The target is cytidylate kinase from a Nanoarchaeota archaeon, an enzyme that phosphorylates cytidine monophosphate. The site lies near its C-terminus, where a helix runs alongside a short strand.

Target sequence: MQISICGTPGSGKSTVAKILAKKLGYKYYSVGGLRRQMAEKKGLTILEFNQLKEDTDTEFDSRQKQIGEKEDNFVIEGRLSFHFVPKSIKLFFKTDMEKAAERVFRDQRDSEKRYSSVVEAMKEMQERMDNDKKRYMQRYGLDPYREMQFDYVIDTTSLTIEEVADKAMKIIRWESGKKTD

The starting design, a 75-residue minibinder: MRLTRAQRRQLAAFFRRYGAELLLALHDAVQAGRREEYAAYVAENRMLPDDGDRLVRNIINFDSPEELAEALRER

The target's helix presents Trp174 among Lys167, Lys170 and Ile171, with Tyr152 on the neighboring strand. All structures and binding outcomes here are computational estimates, and none has been measured. The starting design is our first lead, and every edit is to the binder.

## Candidate 1: positions 30, 35 and 57

The edits are Val30 to Ile, Arg35 to Tyr and Arg57 to Val. On the target, Val30 touches Trp174, Arg35 hydrogen-bonds to the Trp174 backbone and pairs with Asp181, and Arg57 pairs with Asp151. This variant is predicted to bind less favorably than the current lead. No reliable pose emerges, and losing both salt bridges may be why.

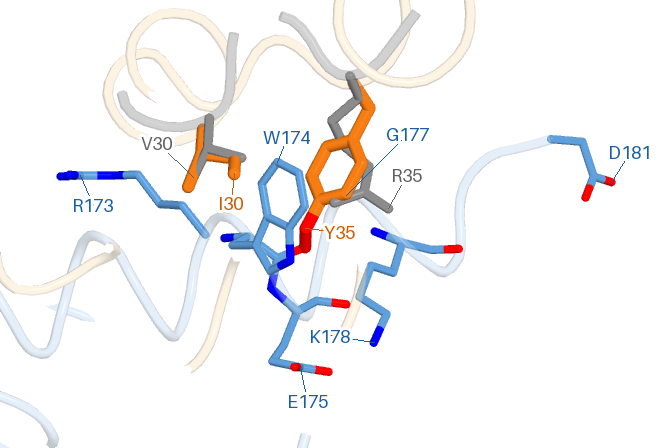
Arg35 to Tyr and Val30 to Ile near target Trp174, Lys178 and Asp181, with old side chains gray, new ones orange and target residues blue. These views use one predicted model apiece and draw its polar contacts as dashes; the discussion ignores those that don't recur across predictions.

## Candidate 2: positions 30 and 53

Val30 to Ile, beside the target's Trp174, comes with Asp53 to Ile, at a salt bridge to the target's Lys178. Predicted binding is lower. The placement is uncertain, but isoleucine cannot compensate a lysine's charge, and extra bulk could crowd the tryptophan.

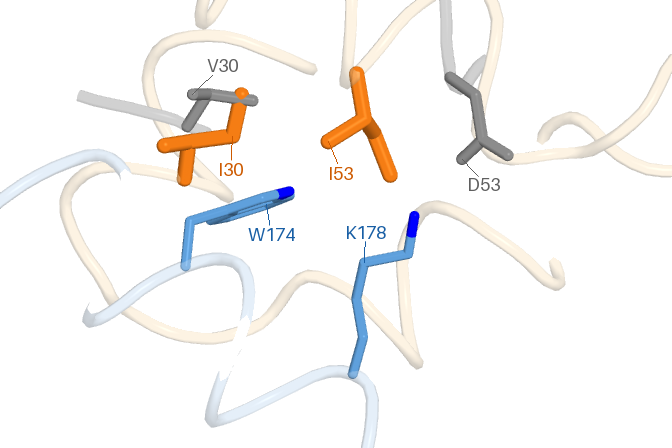
Val30 to Ile and Asp53 to Ile, laid onto the earlier pose, with target Trp174 and Lys178.

## Candidate 3: positions 61 and 63

Here we have Asn61 to Gln and Asp63 to Trp. Asn61 hydrogen-bonds to the target's Val153 backbone and Lys167, while loop residue Asp63 pairs with Lys167 and Lys170. Relative to the current lead, this is a poorer predicted binder. It docks ambiguously, and I suspect those lysines miss their acidic partner.

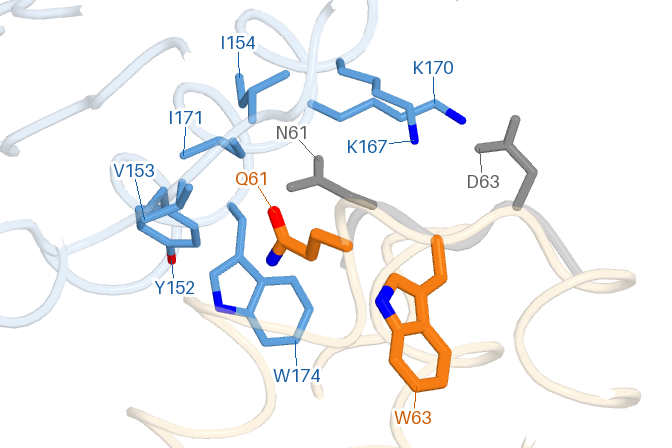
Asn61 to Gln and Asp63 to Trp near target Val153, Lys167 and Lys170.

## Candidate 4: positions 35, 60 and 61

This combines Arg35 to Leu, Ile60 to Asp and Asn61 to Val. Arg35 and Asn61 hydrogen-bond to target backbone, and Ile60 sits against the target's Tyr152, Lys170, Ile171 and Trp174. The modelled complex is less favorable and poorly defined. Burying a carboxylate in that greasy patch should be costly, though the other edits may contribute.

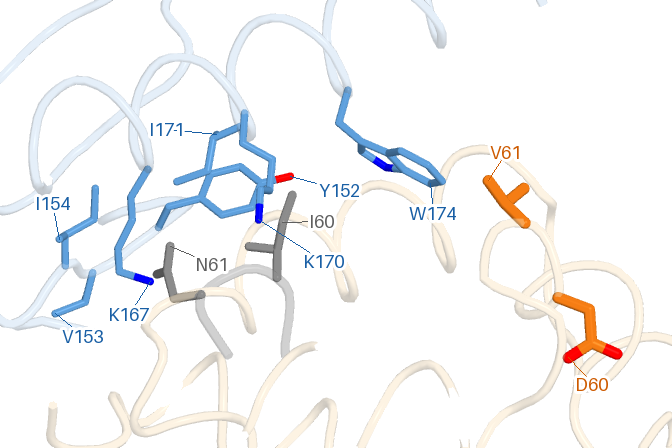
Ile60 to Asp and Asn61 to Val, overlaid on the earlier pose, near target Tyr152, Ile171 and Trp174.

## Candidate 5: positions 29, 57 and 60

The edits are Ala29 to Met, Arg57 to Tyr and Ile60 to Leu. Ala29 grazes the target's Trp174, Arg57 lies against its Asp151 and Tyr152, and Ile60 fills the hydrophobic patch. Computed binding drops, with no convincing pose. Leucine keeps the hydrophobicity, so altered shape or the missing Arg57 charge could be responsible.

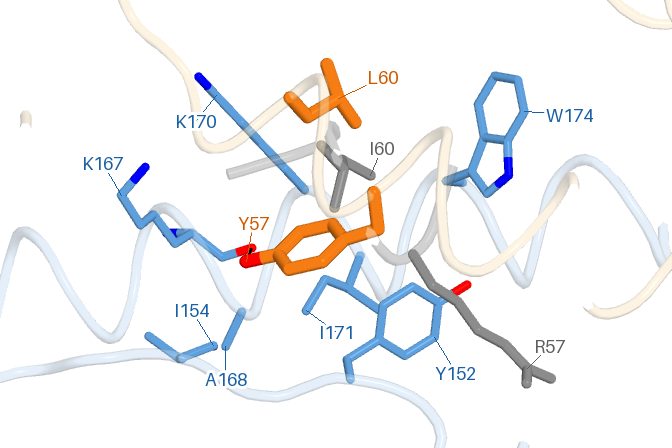
Arg57 to Tyr and Ile60 to Leu near target Tyr152, Ile171 and Trp174.

## Candidate 6: position 35

Arg35 to Leu now comes alone. Besides its polar contacts, this helix 3 arginine lies along the target's Trp174, Gly177 and Lys178. The edit makes a poorer predicted binder, with no settled orientation. Leucine offers packing but neither charge nor side-chain hydrogen bonds, which suggests packing alone is insufficient.

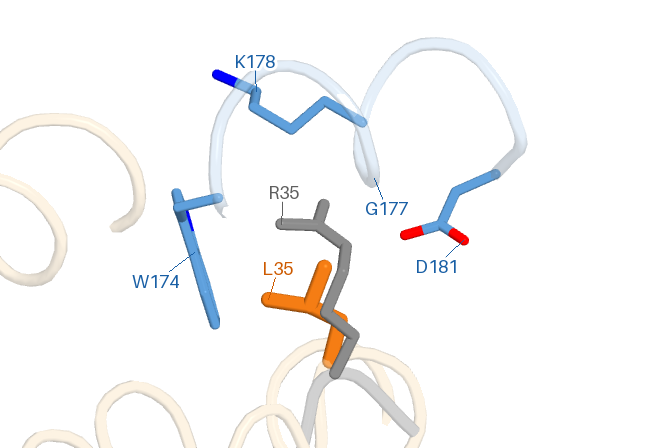
Arg35 to Leu, superposed on the earlier pose, with target Trp174, Gly177, Lys178 and Asp181.

## Candidate 7: positions 31 and 56

Gln31 to Glu changes a hydrogen-bond partner of the target's Lys170, and Val56 to Met changes a contact with its Trp174. Modelled binding is less favorable, and the arrangement is unresolved. Glutamate ought to suit a lysine, so I tentatively suspect the longer methionine.

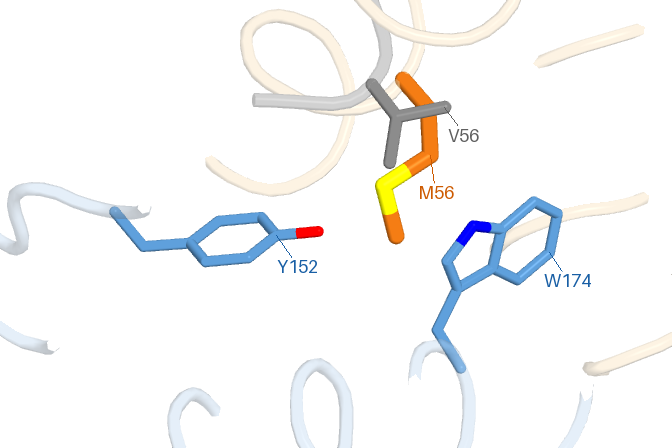
Val56 to Met beside target Tyr152 and Trp174.

## Candidate 8: positions 35, 56 and 57

Next come Arg35 to Asp, Val56 to Ile and Arg57 to Lys. The arginines pair with the target's Asp181 and Asp151, and Val56 touches its Trp174. Binding is expected to be lower. There is no dependable pose, but reversing the charge near Asp181 is a plausible cause.

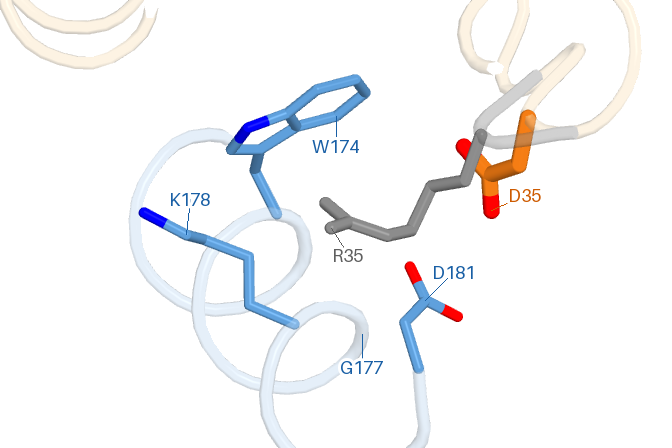
Arg35 to Asp, placed on the earlier pose, near target Trp174, Lys178 and Asp181.

## Candidate 9: positions 60 and 63

Ile60 to Val shortens the residue in the target's hydrophobic patch, and Asp63 to Glu lengthens the partner of its Lys167 and Lys170. The prediction is probably a poorer binder, and the docking is unclear. Both edits preserve chemistry, so any penalty may be geometric.

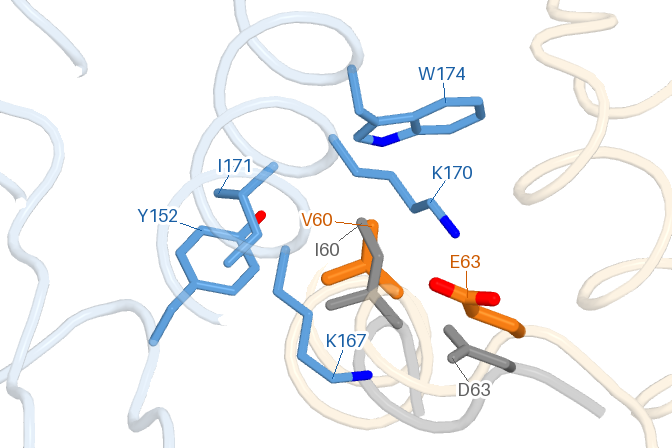
Ile60 to Val and Asp63 to Glu near target Tyr152, Lys167, Lys170 and Trp174.

## Candidate 10: position 35

Arg35 to Lys keeps the positive charge facing the target's Trp174 backbone and Asp181. The variant is predicted to bind less favorably, without a trustworthy pose. Since leucine also does worse, I infer that the position needs the reach and branched hydrogen bonding of guanidinium.

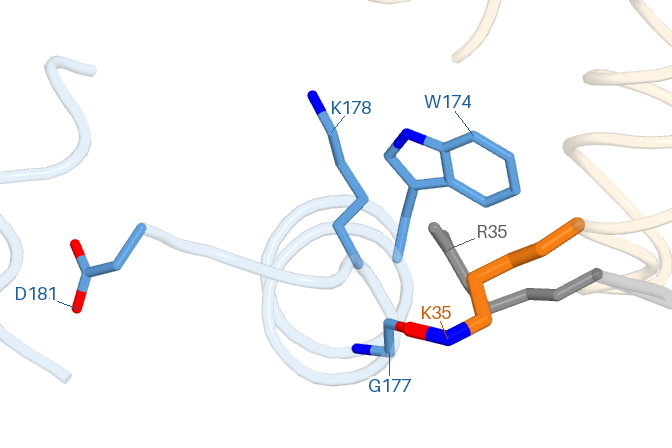
Arg35 to Lys with target Trp174, Gly177, Lys178 and Asp181.

## Candidate 11: positions 30 and 38

Val30 to Phe and Tyr38 to Asn both alter residues resting on the target's Trp174. Predicted binding falls, and the model cannot place the binder securely. Phenylalanine may be too large, or asparagine may leave the indole poorly covered.

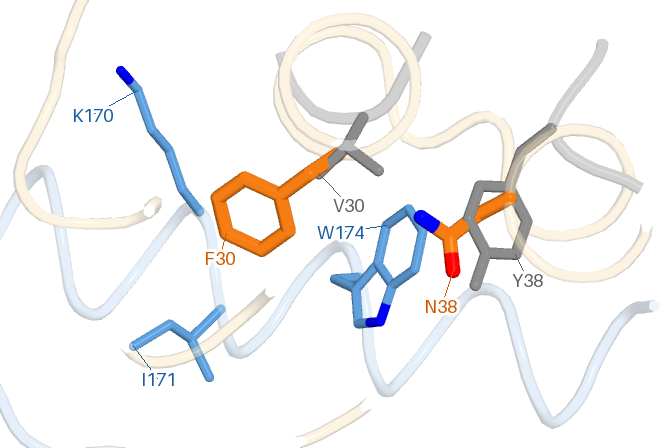
Val30 to Phe and Tyr38 to Asn near target Lys170, Ile171 and Trp174.

## Candidate 12: positions 6 and 38

The edits are Ala6 to Tyr and Tyr38 to His. Ala6, in helix 1, has no persistent target contact, while Tyr38 touches the target's Trp174. This is a better predicted binder and becomes the current lead.

His38 keeps a ring against Trp174, and Tyr6 reaches the target's Met148. The binder's Arg2 now engages the target's Asp96 and Asp155, and its Thr4 hydrogen-bonds to Glu147. The N-terminus seems to provide a second foothold, though neither edit can take sole credit.

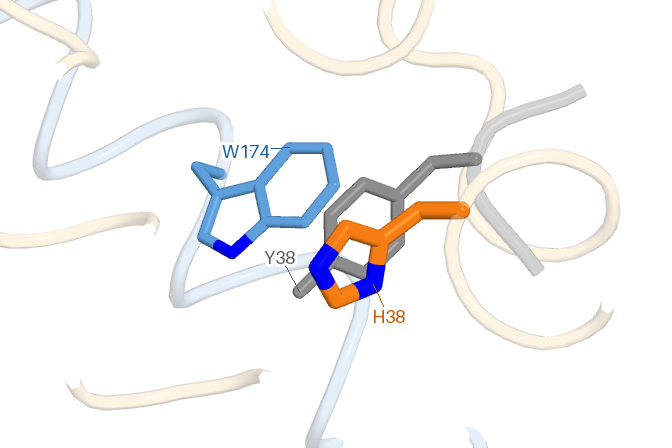
Tyr38 to His beside target Trp174.

## Candidate 13: position 9

Arg9 to Glu reverses a charge in helix 1 that has no lasting target partner. The modelled binding is more favorable, and the edit is kept. Glu9 makes no steady contact either, but the binder's Arg2 gains a salt bridge to the target's Asp155. The effect looks indirect, perhaps from easing repulsion in this arginine-rich segment.

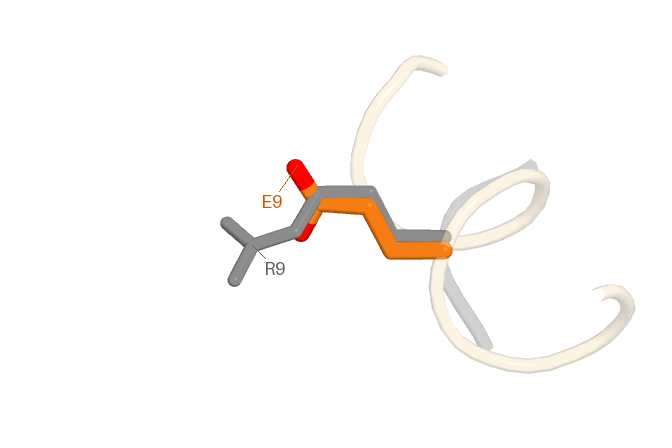
Arg9 to Glu, with no target residue close enough to draw.

## Candidate 14: positions 46, 56 and 70

This combines Arg46 to Gly, Val56 to Ala and Glu70 to Ala. Only Val56 consistently touches the target, at Trp174. Computed binding holds about steady, so the current lead stays.

Ala56 still meets Trp174, suggesting that a smaller residue is tolerated. Elsewhere, the binder's Asn61 loses its packing against the target's Lys167, and Arg57 approaches the like-charged Lys178.

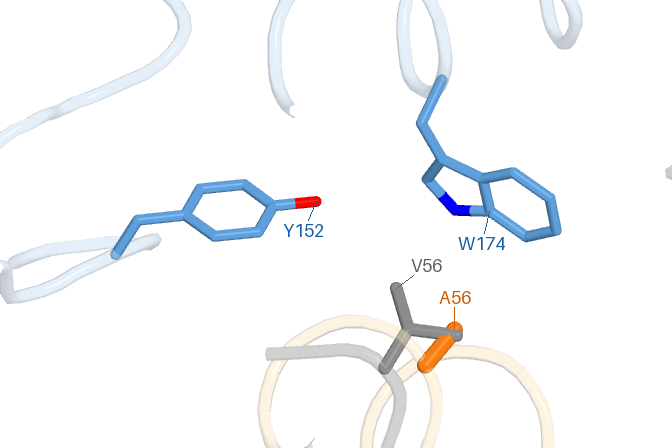
Val56 to Ala beside target Tyr152 and Trp174.

## Candidate 15: positions 1 and 61

The edits are Met1 to Pro and Asn61 to Leu. Met1 brushes the target's Asp155 and Lys167, while Asn61 rests against Lys167 and hydrogen-bonds to it through its own backbone. The pair gives a better predicted binder, and both edits carry forward.

Pro1 only skims Lys167, and Leu61 keeps the backbone bond, which needs no polar side chain. These contacts do not explain the gain.

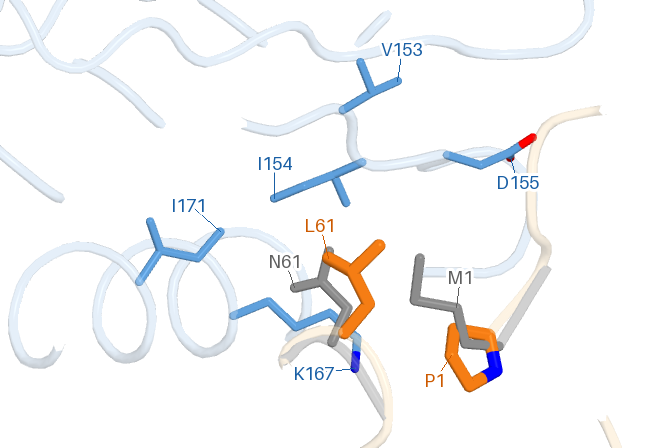
Asn61 to Leu and Met1 to Pro near target Val153, Asp155 and Lys167.

## Candidate 16: positions 48, 55 and 58

Leu48 to Pro falls in a loop, and Leu55 to Ala and Asn58 to Val in helix 4. None of the old residues regularly touches the target. Simulations favor this variant over the current lead, which it replaces.

The new side chains also lack steady contacts. The binder's Ile60 gains a backbone hydrogen bond to the target's Lys170, while Arg35 loses one to the Gly177 backbone. Helix 4 may be seated differently, but I cannot assign that to one edit.

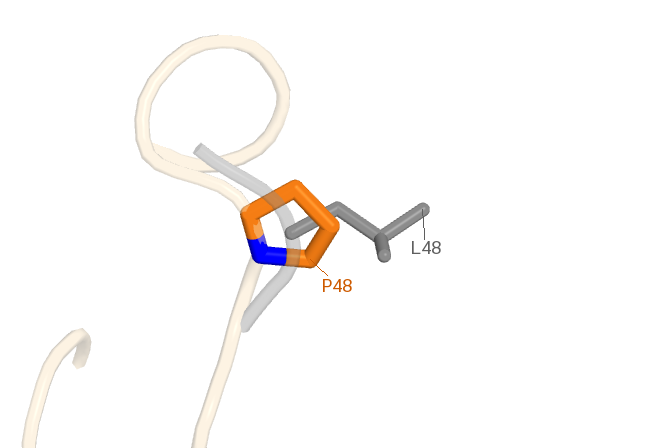
Leu48 to Pro, with no target residue within drawing range.

## What the target wants

Candidate 16 is the best design overall, predicted to bind far better than the start, with a confidently modelled interface. It carries Pro1, Tyr6, Glu9, His38, Pro48, Ala55, Val58 and Leu61.

Final sequence: PRLTRYQREQLAAFFRRYGAELLLALHDAVQAGRREEHAAYVAENRMPPDDGDRAVRVIILFDSPEELAEALRER

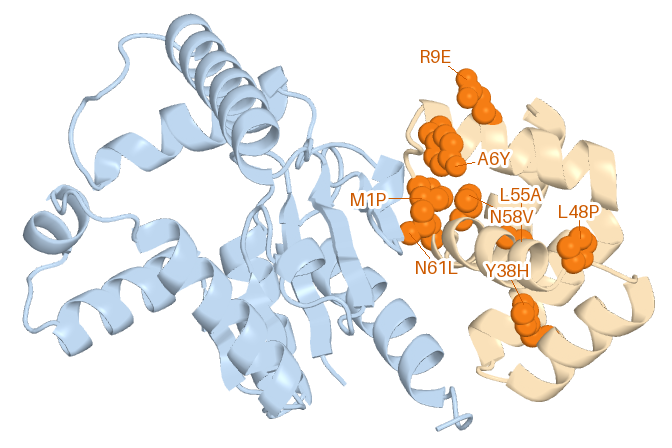
The final complex, with the target pale blue, the binder pale orange and side chains that differ from the start as orange spheres.

The predictions favor enclosing the target's Trp174 with compact hydrophobic residues at binder positions 30 and 56, a ring at 38, and Ile60, which also covers Tyr152 and Ile171. The binder's Arg35 has the clearest support, since leucine and lysine each do worse alone. Around this core, the models favor Arg57 opposite the target's Asp151 and Asp63 between its Lys167 and Lys170, while position 61 can bond through its backbone.

At the binder's N-terminus, the favored arrangement has Arg2 against the target's Asp96 and Asp155, Thr4 and Tyr6 against Glu147 and Met148, and Gln7 bonded to the Val153 backbone. Glutamate is preferred to arginine at binder position 9.

The predictions argue against replacing Arg35 and, less firmly because those edits came in groups, against enlarging positions 30 or 56, altering Ile60 or removing the salt bridges.